# Mutating a nanobody against a HicA family toxin

The target is a bacterial HicA family toxin from a type II toxin-antitoxin system.

Target sequence: MRKVEINRDKTYSSSELIKILEADGWQIHKVEGSHHQFKHPTKKGKVTVKHPDKNVPLPTTRAIWKQAGLL

Starting nanobody, numbered sequentially along the chain: ELQLVESGGGLVQAGGSLTVSCAASGSGVRIFNMGWSRQAPGKERELVAEIGLLGTANYADTVKGRFTISRDNAKNTLYLQMNSLKPEDTAMYYCAALALYEGEKEVKRYWGQGTQVTVSG

In silico complex, binder last:
């Protein structure tokens, strides 16, 4: 059983976001330019992360967490 | 063309250790996740371990605490350190990579030909 922890009030780099997504089981599916799209074997939907990005703004970070089912 | 070549398989006693390796080569391709799957006779291929582009490792429950996946990005080489081996770990071990060819958008999975690991006793 994979366990991940996030801080809902922290901004993250795209690398940090991707590491957390990978720990939760998300796998790269598509790449279009800088947009990296991930799918999960048992969770519905897709998560898209612009990468590389040194600092993802808090609203975007929170949206990514919601898409990944981590909020 | 992406090529994945496994090596390091062999016969080992129960309780023993073994490291298998996978050398990845190819131009015009970007490699993301790499992993190991295994297939025992009469069984379906199962995921053993996977490591993401940025180093996040995930393991099957049956190998957690005994196996360690790692990769050397400079050499494009994937490793699986297998400790406390059991007869039920006997299988053909296959390297896999999620990769994207230049000019394409969809990431696809590619497989090596496998290396046999046999655990006796």
């Amino acid at each position: 059983m994979r366990k991940v922890e996030i801080n809902r009030d922290k901004t993250y780099s795209s690398s940090e976001l991707i590491k957390i997504l990978e720990a939760d089981g998300w796998q790269i599916h598509k790449v279009e330019g800088s947009h990296h799209q991930f799918k999960h074997p048992t969770k519905k939907g897709k998560v898209t992360v612009k990468h590389p990005d040194k600092n993802v703004p808090l609203p975007t970070t929170r949206a990514i967490w919601k898409q990944a089912g981590l909020l | 063309e992406l090529q994945l070549v496994e090596s390091g398989g062999g016969l080992v006693q129960a309780g023993g250790s073994l490291t298998v390796s996978c050398a990845a080569s190819g131009s015009g391709v970007r490699i993301f996740n790499m992993g190991w799957s295994r297939q025992a006779p009469g069984k379906e291929r199962e995921l053993v371990a996977e490591i993401g582009l940025l180093g996040t490792a995930n393991y099957a429950d049956t190998v957690k605490g005994r196996f360690t996946i790692s990769r050397d990005n400079a050499k494009n080489t994937l490793y699986l350190q297998m400790n406390s081996l059991k007869p039920e770990d006997t299988a053909m071990y296959y390297c896999a990579a999620l990769a994207l060819y230049e000019g394409e958008k969809e990431v696809k999975r590619y497989w090596g030909q496998g290396t046999q690991v046999t655990v006796s006793g």

All structures and changes in binding described here are computed predictions, with no laboratory measurement behind them.

## Tryptophan in place of Arg30

The first design puts tryptophan in place of Arg30 in the nanobody's CDR1, and predicted binding is essentially unchanged. The arginine only grazes the target's Val31 and His36, and the tryptophan finds no lasting contact. The starting nanobody remains the running best.

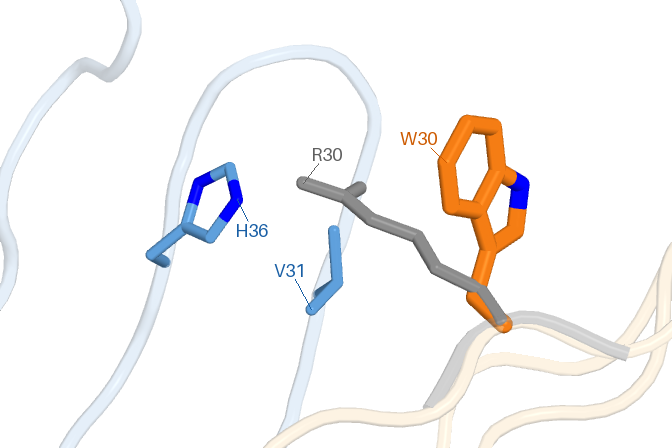
Tryptophan (orange) in place of Arg30 (gray), with the target's Val31 and His36 (blue). These views use one predicted model apiece and draw its polar contacts as dashes; some don't hold up in repeat predictions, and the text doesn't count them.

## Histidine in place of Glu50

Histidine in place of Glu50 in CDR2 is predicted to be tolerated, without a gain. The glutamate hydrogen-bonds to the target's Gln27, which the histidine hardly reaches. That bond therefore seems to contribute little. Glu50 stays.

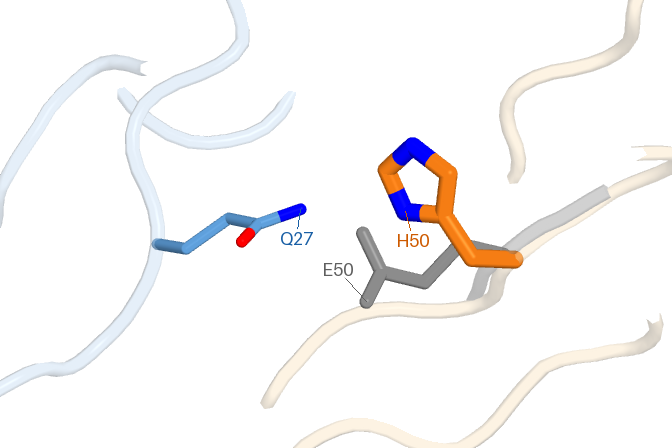
Histidine in place of Glu50, with the target's Gln27.

## Proline in place of Leu100

With proline in place of Leu100 in CDR3, the modelled interface deteriorates. Leucine rests against the target's Val31, whereas proline keeps no stable contact, although the nanobody's Lys105 now meets the target's Lys30. Lost hydrophobic packing or proline's restricted backbone could be responsible, and the mutation is dropped.

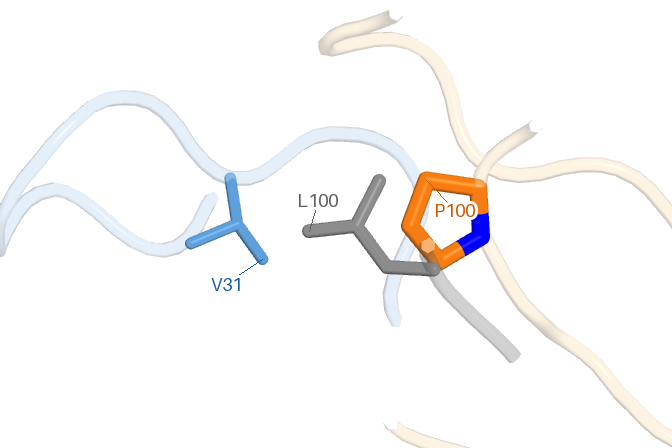
Proline in place of Leu100, with the target's Val31.

## Tyrosine in place of Phe32

Tyrosine in place of Phe32 in CDR1 is predicted to strengthen binding. Both aromatic rings lie against the target's hydrophobic Ile28 and Val31, so the contacts do not explain the benefit of the added hydroxyl. This design becomes the running best.

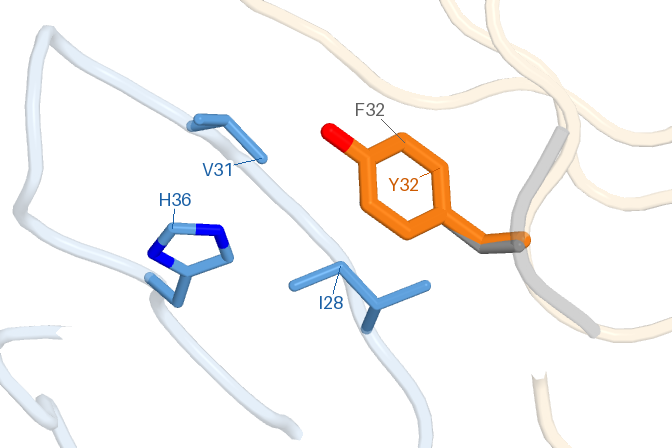
Tyrosine in place of Phe32, with the target's Ile28, Val31 and His36.

## Aspartate in place of Asn58

In CDR2, aspartate in place of Asn58 is expected to hurt. Asparagine hydrogen-bonds to the backbone of the target's Glu22. Aspartate instead forms a salt bridge with the target's Arg2, which also gains a backbone hydrogen bond with the nanobody's Ala57. These new links apparently fail to make up for the old one, and Asn58 is kept.

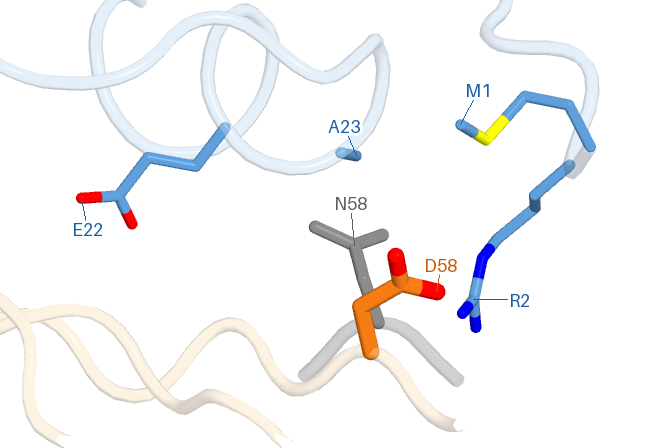
Aspartate in place of Asn58, with the target's Arg2 and Glu22.

## Glutamate in place of Leu54

Glutamate in place of Leu54 in CDR2 makes little difference to predicted binding. Leucine lies against Ser15, Ile18 and Lys19 on a target helix. Glutamate preserves that packing and adds a hydrogen bond to Ser15, perhaps offsetting the cost of partly burying a charge. The running best is unchanged.

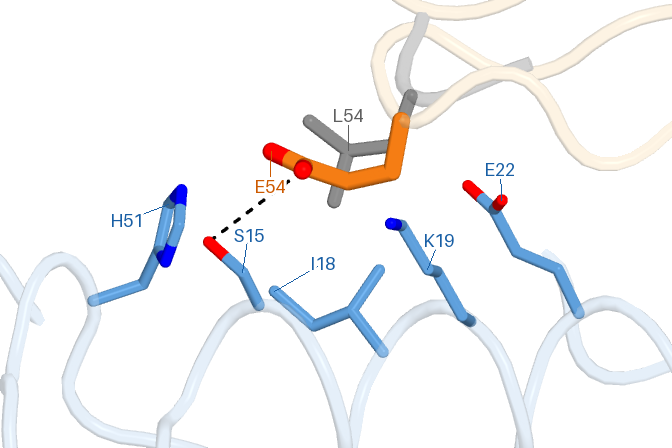
Glutamate in place of Leu54, with the target's Ser15, Ile18 and Lys19.

## Asparagine in place of Thr56, tryptophan in place of Val107

Together, asparagine in place of Thr56 in CDR2 and tryptophan in place of Val107 in CDR3 are predicted to be severely damaging. Thr56 hydrogen-bonds to the target's Glu22 and contacts it and Ala23. Val107 sits against the target's Ile28 and His29, pairing backbone to backbone with the latter.

The mutant cannot be placed reliably on the target, so its contacts are unknown. A bulky tryptophan might disrupt the backbone pairing, but either mutation could be responsible. Neither is kept.

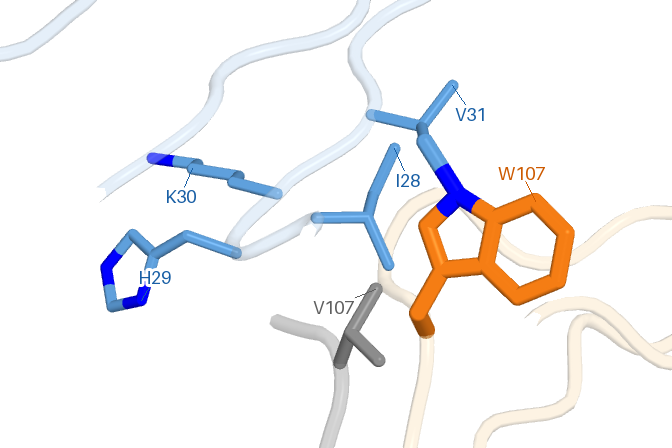
Tryptophan in place of Val107, with the target's Ile28, His29, Lys30 and Val31.

## Tyrosine in place of Leu54

Tyrosine in place of Leu54 is expected neither to help nor to hurt. The ring retains contact with the target's Ile18 and Lys19 and reaches His51, to which it hydrogen-bonds. However, packing against the target's Ser15 disappears, as does the bond from the nanobody's Thr56 to the target's Glu22. Gains and losses may cancel, and the design is set aside.

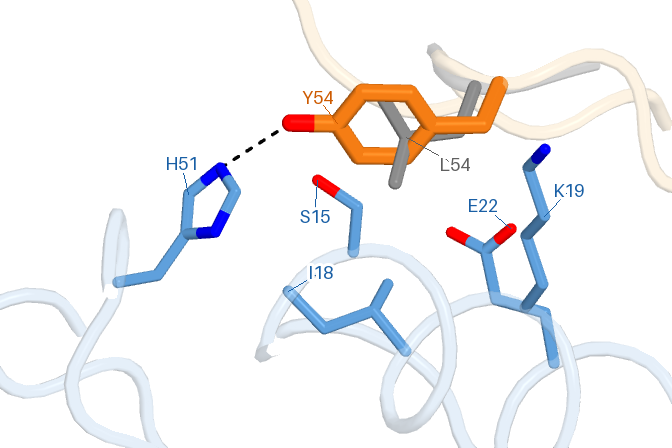
Tyrosine in place of Leu54, with the target's Ser15, Ile18, Lys19 and His51.

## Aspartate in place of Leu54

Aspartate in place of Leu54 is predicted to weaken binding greatly. Leucine covers the target's Ser15, Ile18 and Lys19, while the mutant yields no trustworthy arrangement of the complex and is discarded. Being one carbon shorter than the tolerated glutamate, aspartate probably offers less packing and holds its charge too near the hydrophobic Ile18.

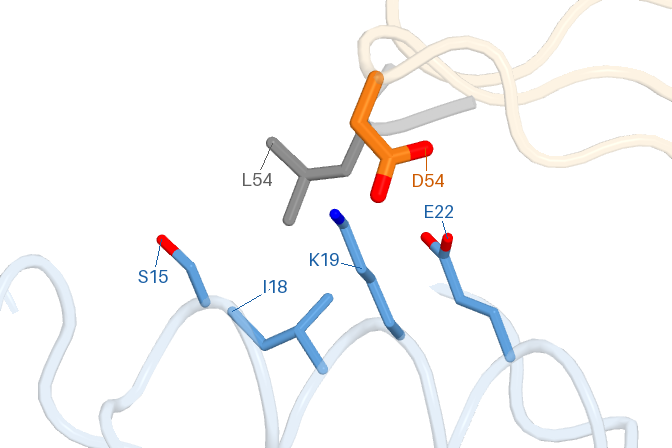
Aspartate in place of Leu54, with the target's Ser15, Ile18, Lys19 and Glu22.

## Asparagine in place of Glu50, isoleucine in place of Leu98

This design combines asparagine in place of Glu50 with isoleucine in place of Leu98 in CDR3, and the modelled interface deteriorates. Position 50 loses its hydrogen bond to the target's Gln27. Where leucine presses against the target's Ile28, isoleucine only skims it and Gln27.

Histidine at position 50 gives up the same bond without penalty, which hints that the packing matters more, though neither mutation is tested alone. Both are dropped.

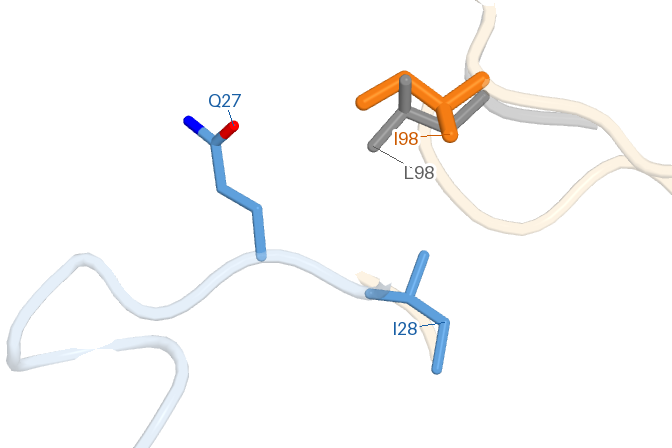
Isoleucine in place of Leu98, with the target's Gln27 and Ile28.

## Methionine in place of Leu54

With methionine in place of Leu54, the modelled interface improves. Methionine keeps leucine's contacts with the target's Ser15, Ile18 and Lys19, extends to Glu22 and His51, and adds a backbone hydrogen bond to Glu22. Its long, flexible, uncharged side chain plausibly follows this surface more closely. Met54 joins Tyr32 in the running best.

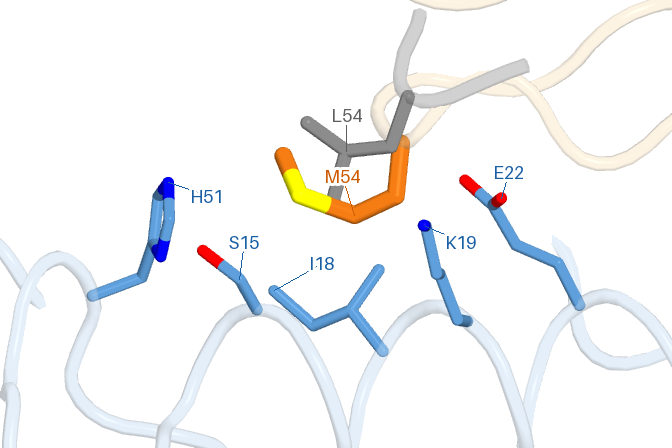
Methionine in place of Leu54, with the target's Ser15, Ile18, Lys19, Glu22 and His51.

## Leucine in place of Asn33, threonine in place of Glu106

Pairing leucine in place of Asn33 in CDR1 with threonine in place of Glu106 in CDR3 is predicted to weaken binding. Position 33 trades faint contact with the target's Glu22 and Ile28 for faint contact with Gln27. Position 106 brushes the target's His29 and Lys30 before and after. These marginal contacts do not explain the loss, and the pair is not carried forward.

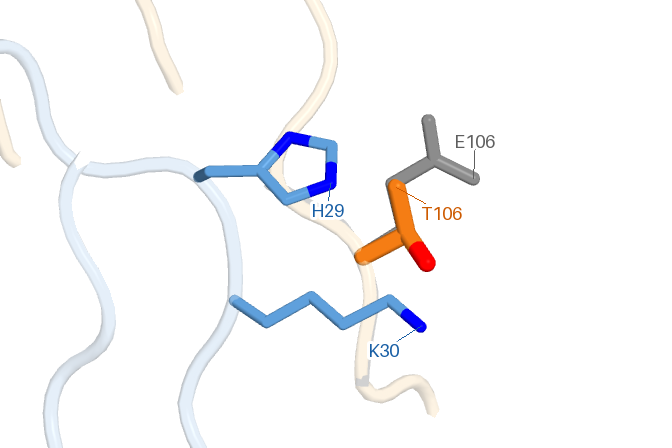
Threonine in place of Glu106, with the target's His29 and Lys30.

## Glycine in place of Met54

Glycine in place of Met54 is expected to hurt. The backbone hydrogen bond to the target's Glu22 survives, but packing against its helix and His51 vanishes. This suggests that the side chain itself matters, although glycine may also loosen the loop. Met54 stays.

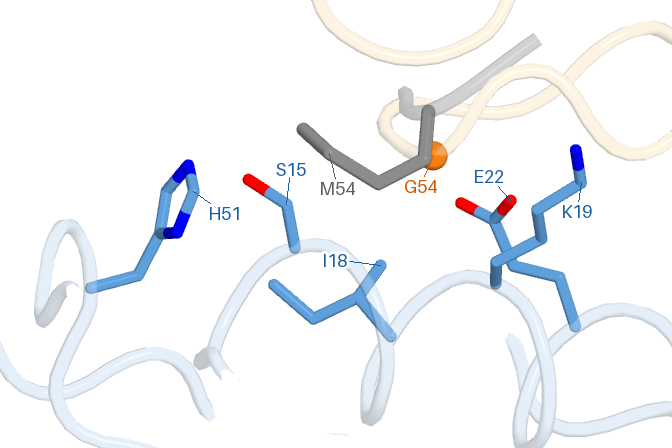
Glycine in place of Met54, with the target's Ser15, Ile18, Lys19, Glu22 and His51.

## Aspartate in place of Arg109

In CDR3, aspartate in place of Arg109 is predicted to be damaging. Arginine makes only glancing contact with the target's Gln27, and aspartate has no steady partner on the target. So small a change hardly accounts for the result, though the charge reversal might unsettle the loop's surroundings. Arg109 is retained.

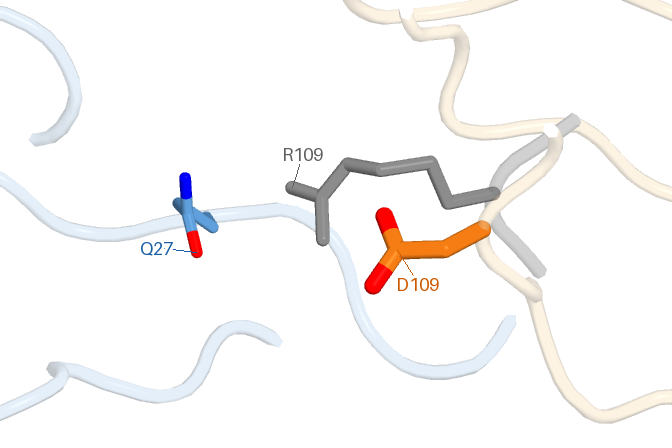
Aspartate in place of Arg109, with the target's Gln27.

## Arginine in place of Gly52, tryptophan in place of Leu53

Arginine in place of Gly52 and tryptophan in place of Leu53, neighbours in CDR2, are together predicted to strengthen binding greatly. Arginine leans on the target's Glu22, which glycine scarcely reaches. Tryptophan keeps leucine's backbone hydrogen bond to that residue and also settles against the target's Ile18, His36, Phe38 and His51, a largely aromatic patch suited to a broad ring.

Elsewhere, the target's Gln27 loses its hydrogen bond with the nanobody's Glu50, but gains one with Arg109 and packing from Leu98. The nanobody's Thr56 loses its bonds to the target's Glu22 and the Lys19 backbone. The tryptophan's packing is an appealing explanation, but the gain can be assigned only to the pair. Both enter the running best.

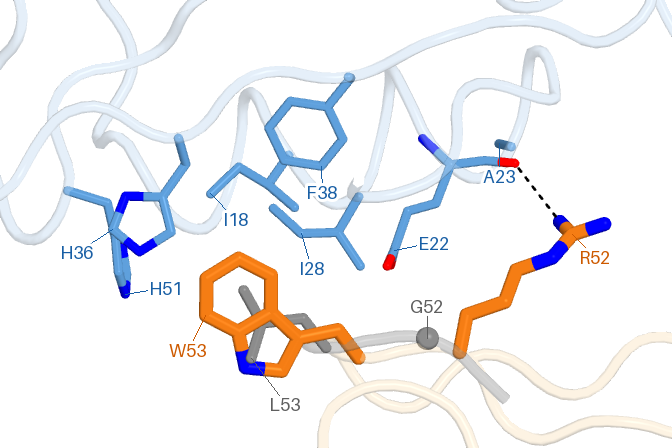
Arginine in place of Gly52 and tryptophan in place of Leu53, with the target's Ile18, Glu22, His36, Phe38 and His51.

## Lysine in place of Tyr32, serine in place of Met54

With lysine in place of Tyr32 and serine in place of Met54, the modelled interface deteriorates sharply. In the running best, Tyr32 covers the target's Ile28, and Met54 covers its Ser15, Ile18 and Lys19. The mutant has no dependable binding position. Charged or small polar side chains probably replace this packing poorly, but their separate effects are unknown. Neither is adopted.

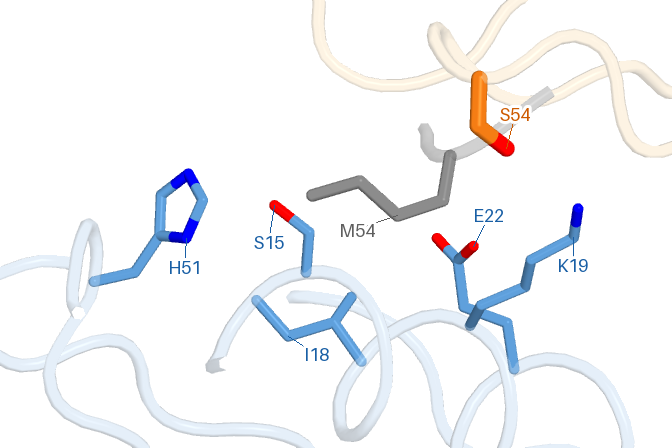
Serine in place of Met54, overlaid on the earlier design's pose, with the target's Ser15, Ile18 and Lys19.

## Aspartate in place of Glu106

Aspartate in place of Glu106 leaves predicted binding about level. Glutamate lightly touches the target's His29 and Lys30, while aspartate forms a salt bridge with Lys30. Such bridges often yield little because both charges must give up contact with water, which may be the case here. Glu106 stays.

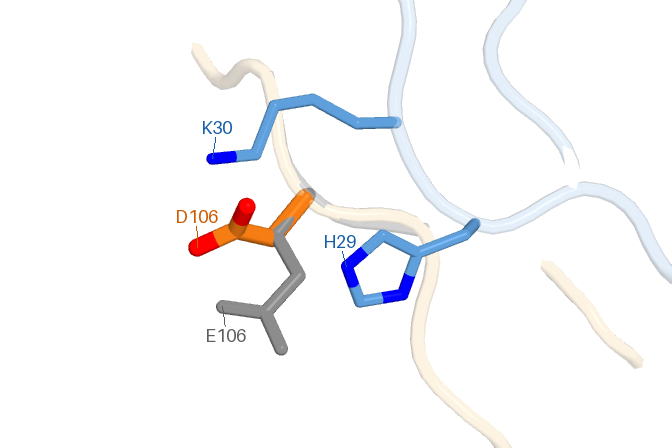
Aspartate in place of Glu106, with the target's His29 and Lys30.

## Leucine in place of Arg52

Leucine in place of Arg52 is predicted to be tolerated, with no advantage. Both side chains rest on the target's Glu22, so the positive charge seems unnecessary. Whether Trp53 would do as well beside the original glycine remains untested. The running best keeps Arg52.

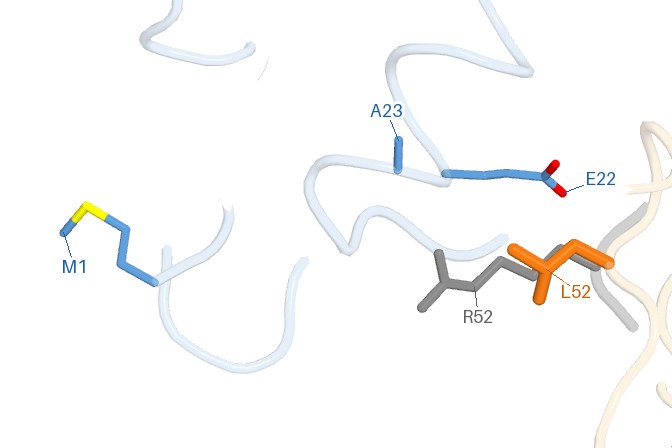
Leucine in place of Arg52, with the target's Met1, Glu22 and Ala23.

## Valine in place of Thr56, isoleucine in place of Lys105

Valine in place of Thr56, combined with isoleucine in place of Lys105 in CDR3, is expected to have little effect. Threonine by now only grazes the target's Lys19, whereas valine fits against Lys19, Glu22 and Ala23. Isoleucine loses lysine's salt bridge to the target's Glu32 but still contacts that residue and pairs with the backbone of Val31. The bridge may be dispensable, or the valine may compensate for it. Neither mutation is kept.

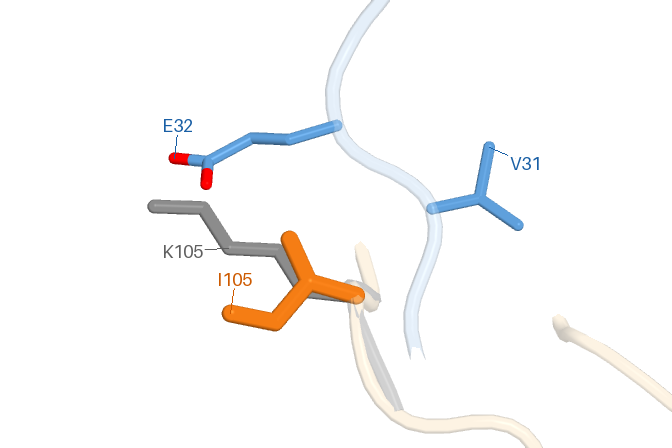
Isoleucine in place of Lys105, with the target's Val31 and Glu32.

## The resulting nanobody

The best design overall has tyrosine in place of Phe32, arginine in place of Gly52, tryptophan in place of Leu53 and methionine in place of Leu54. Its interface is modelled with confidence, and it is predicted to bind far more strongly than the starting nanobody.

Final sequence: ELQLVESGGGLVQAGGSLTVSCAASGSGVRIYNMGWSRQAPGKERELVAEIRWMGTANYADTVKGRFTISRDNAKNTLYLQMNSLKPEDTAMYYCAALALYEGEKEVKRYWGQGTQVTVSG

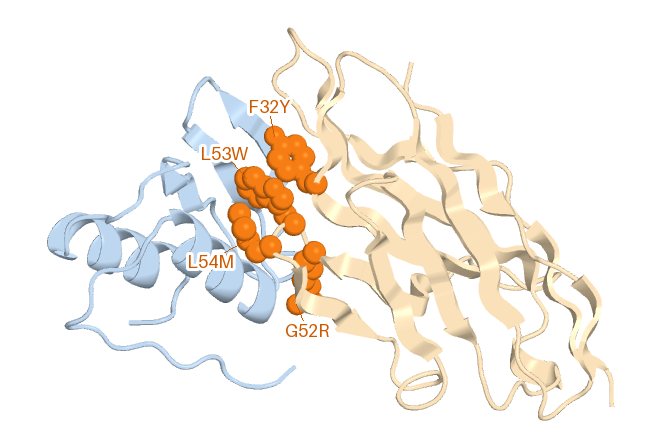
The final complex, with the target pale blue, the nanobody pale orange and the side chains that differ from the start as orange spheres.

## What this target wants from a binder

In CDR2, the predictions favor tryptophan at position 53, against the target's Ile18, His36, Phe38 and His51, together with arginine or leucine at 52 against its Glu22. Position 54 needs enough length to lie along the target helix. Methionine does best, with leucine, glutamate and tyrosine behind it, while glycine and especially aspartate are disfavored.

Along the target strand from Gln27 to Glu32, the predictions favor the nanobody's Tyr32 and Leu100. They also support keeping its Arg109 and, less directly, Leu98, Val107 and the backbone pairing at positions 105 and 107.

They argue against proline at binder position 100, aspartate at 58 or 109, and swapping the packing residues at 32 and 54 together for charged or small polar ones. New salt bridges bring no predicted gain in these designs, so close packing by aromatic and hydrophobic side chains looks the more promising route.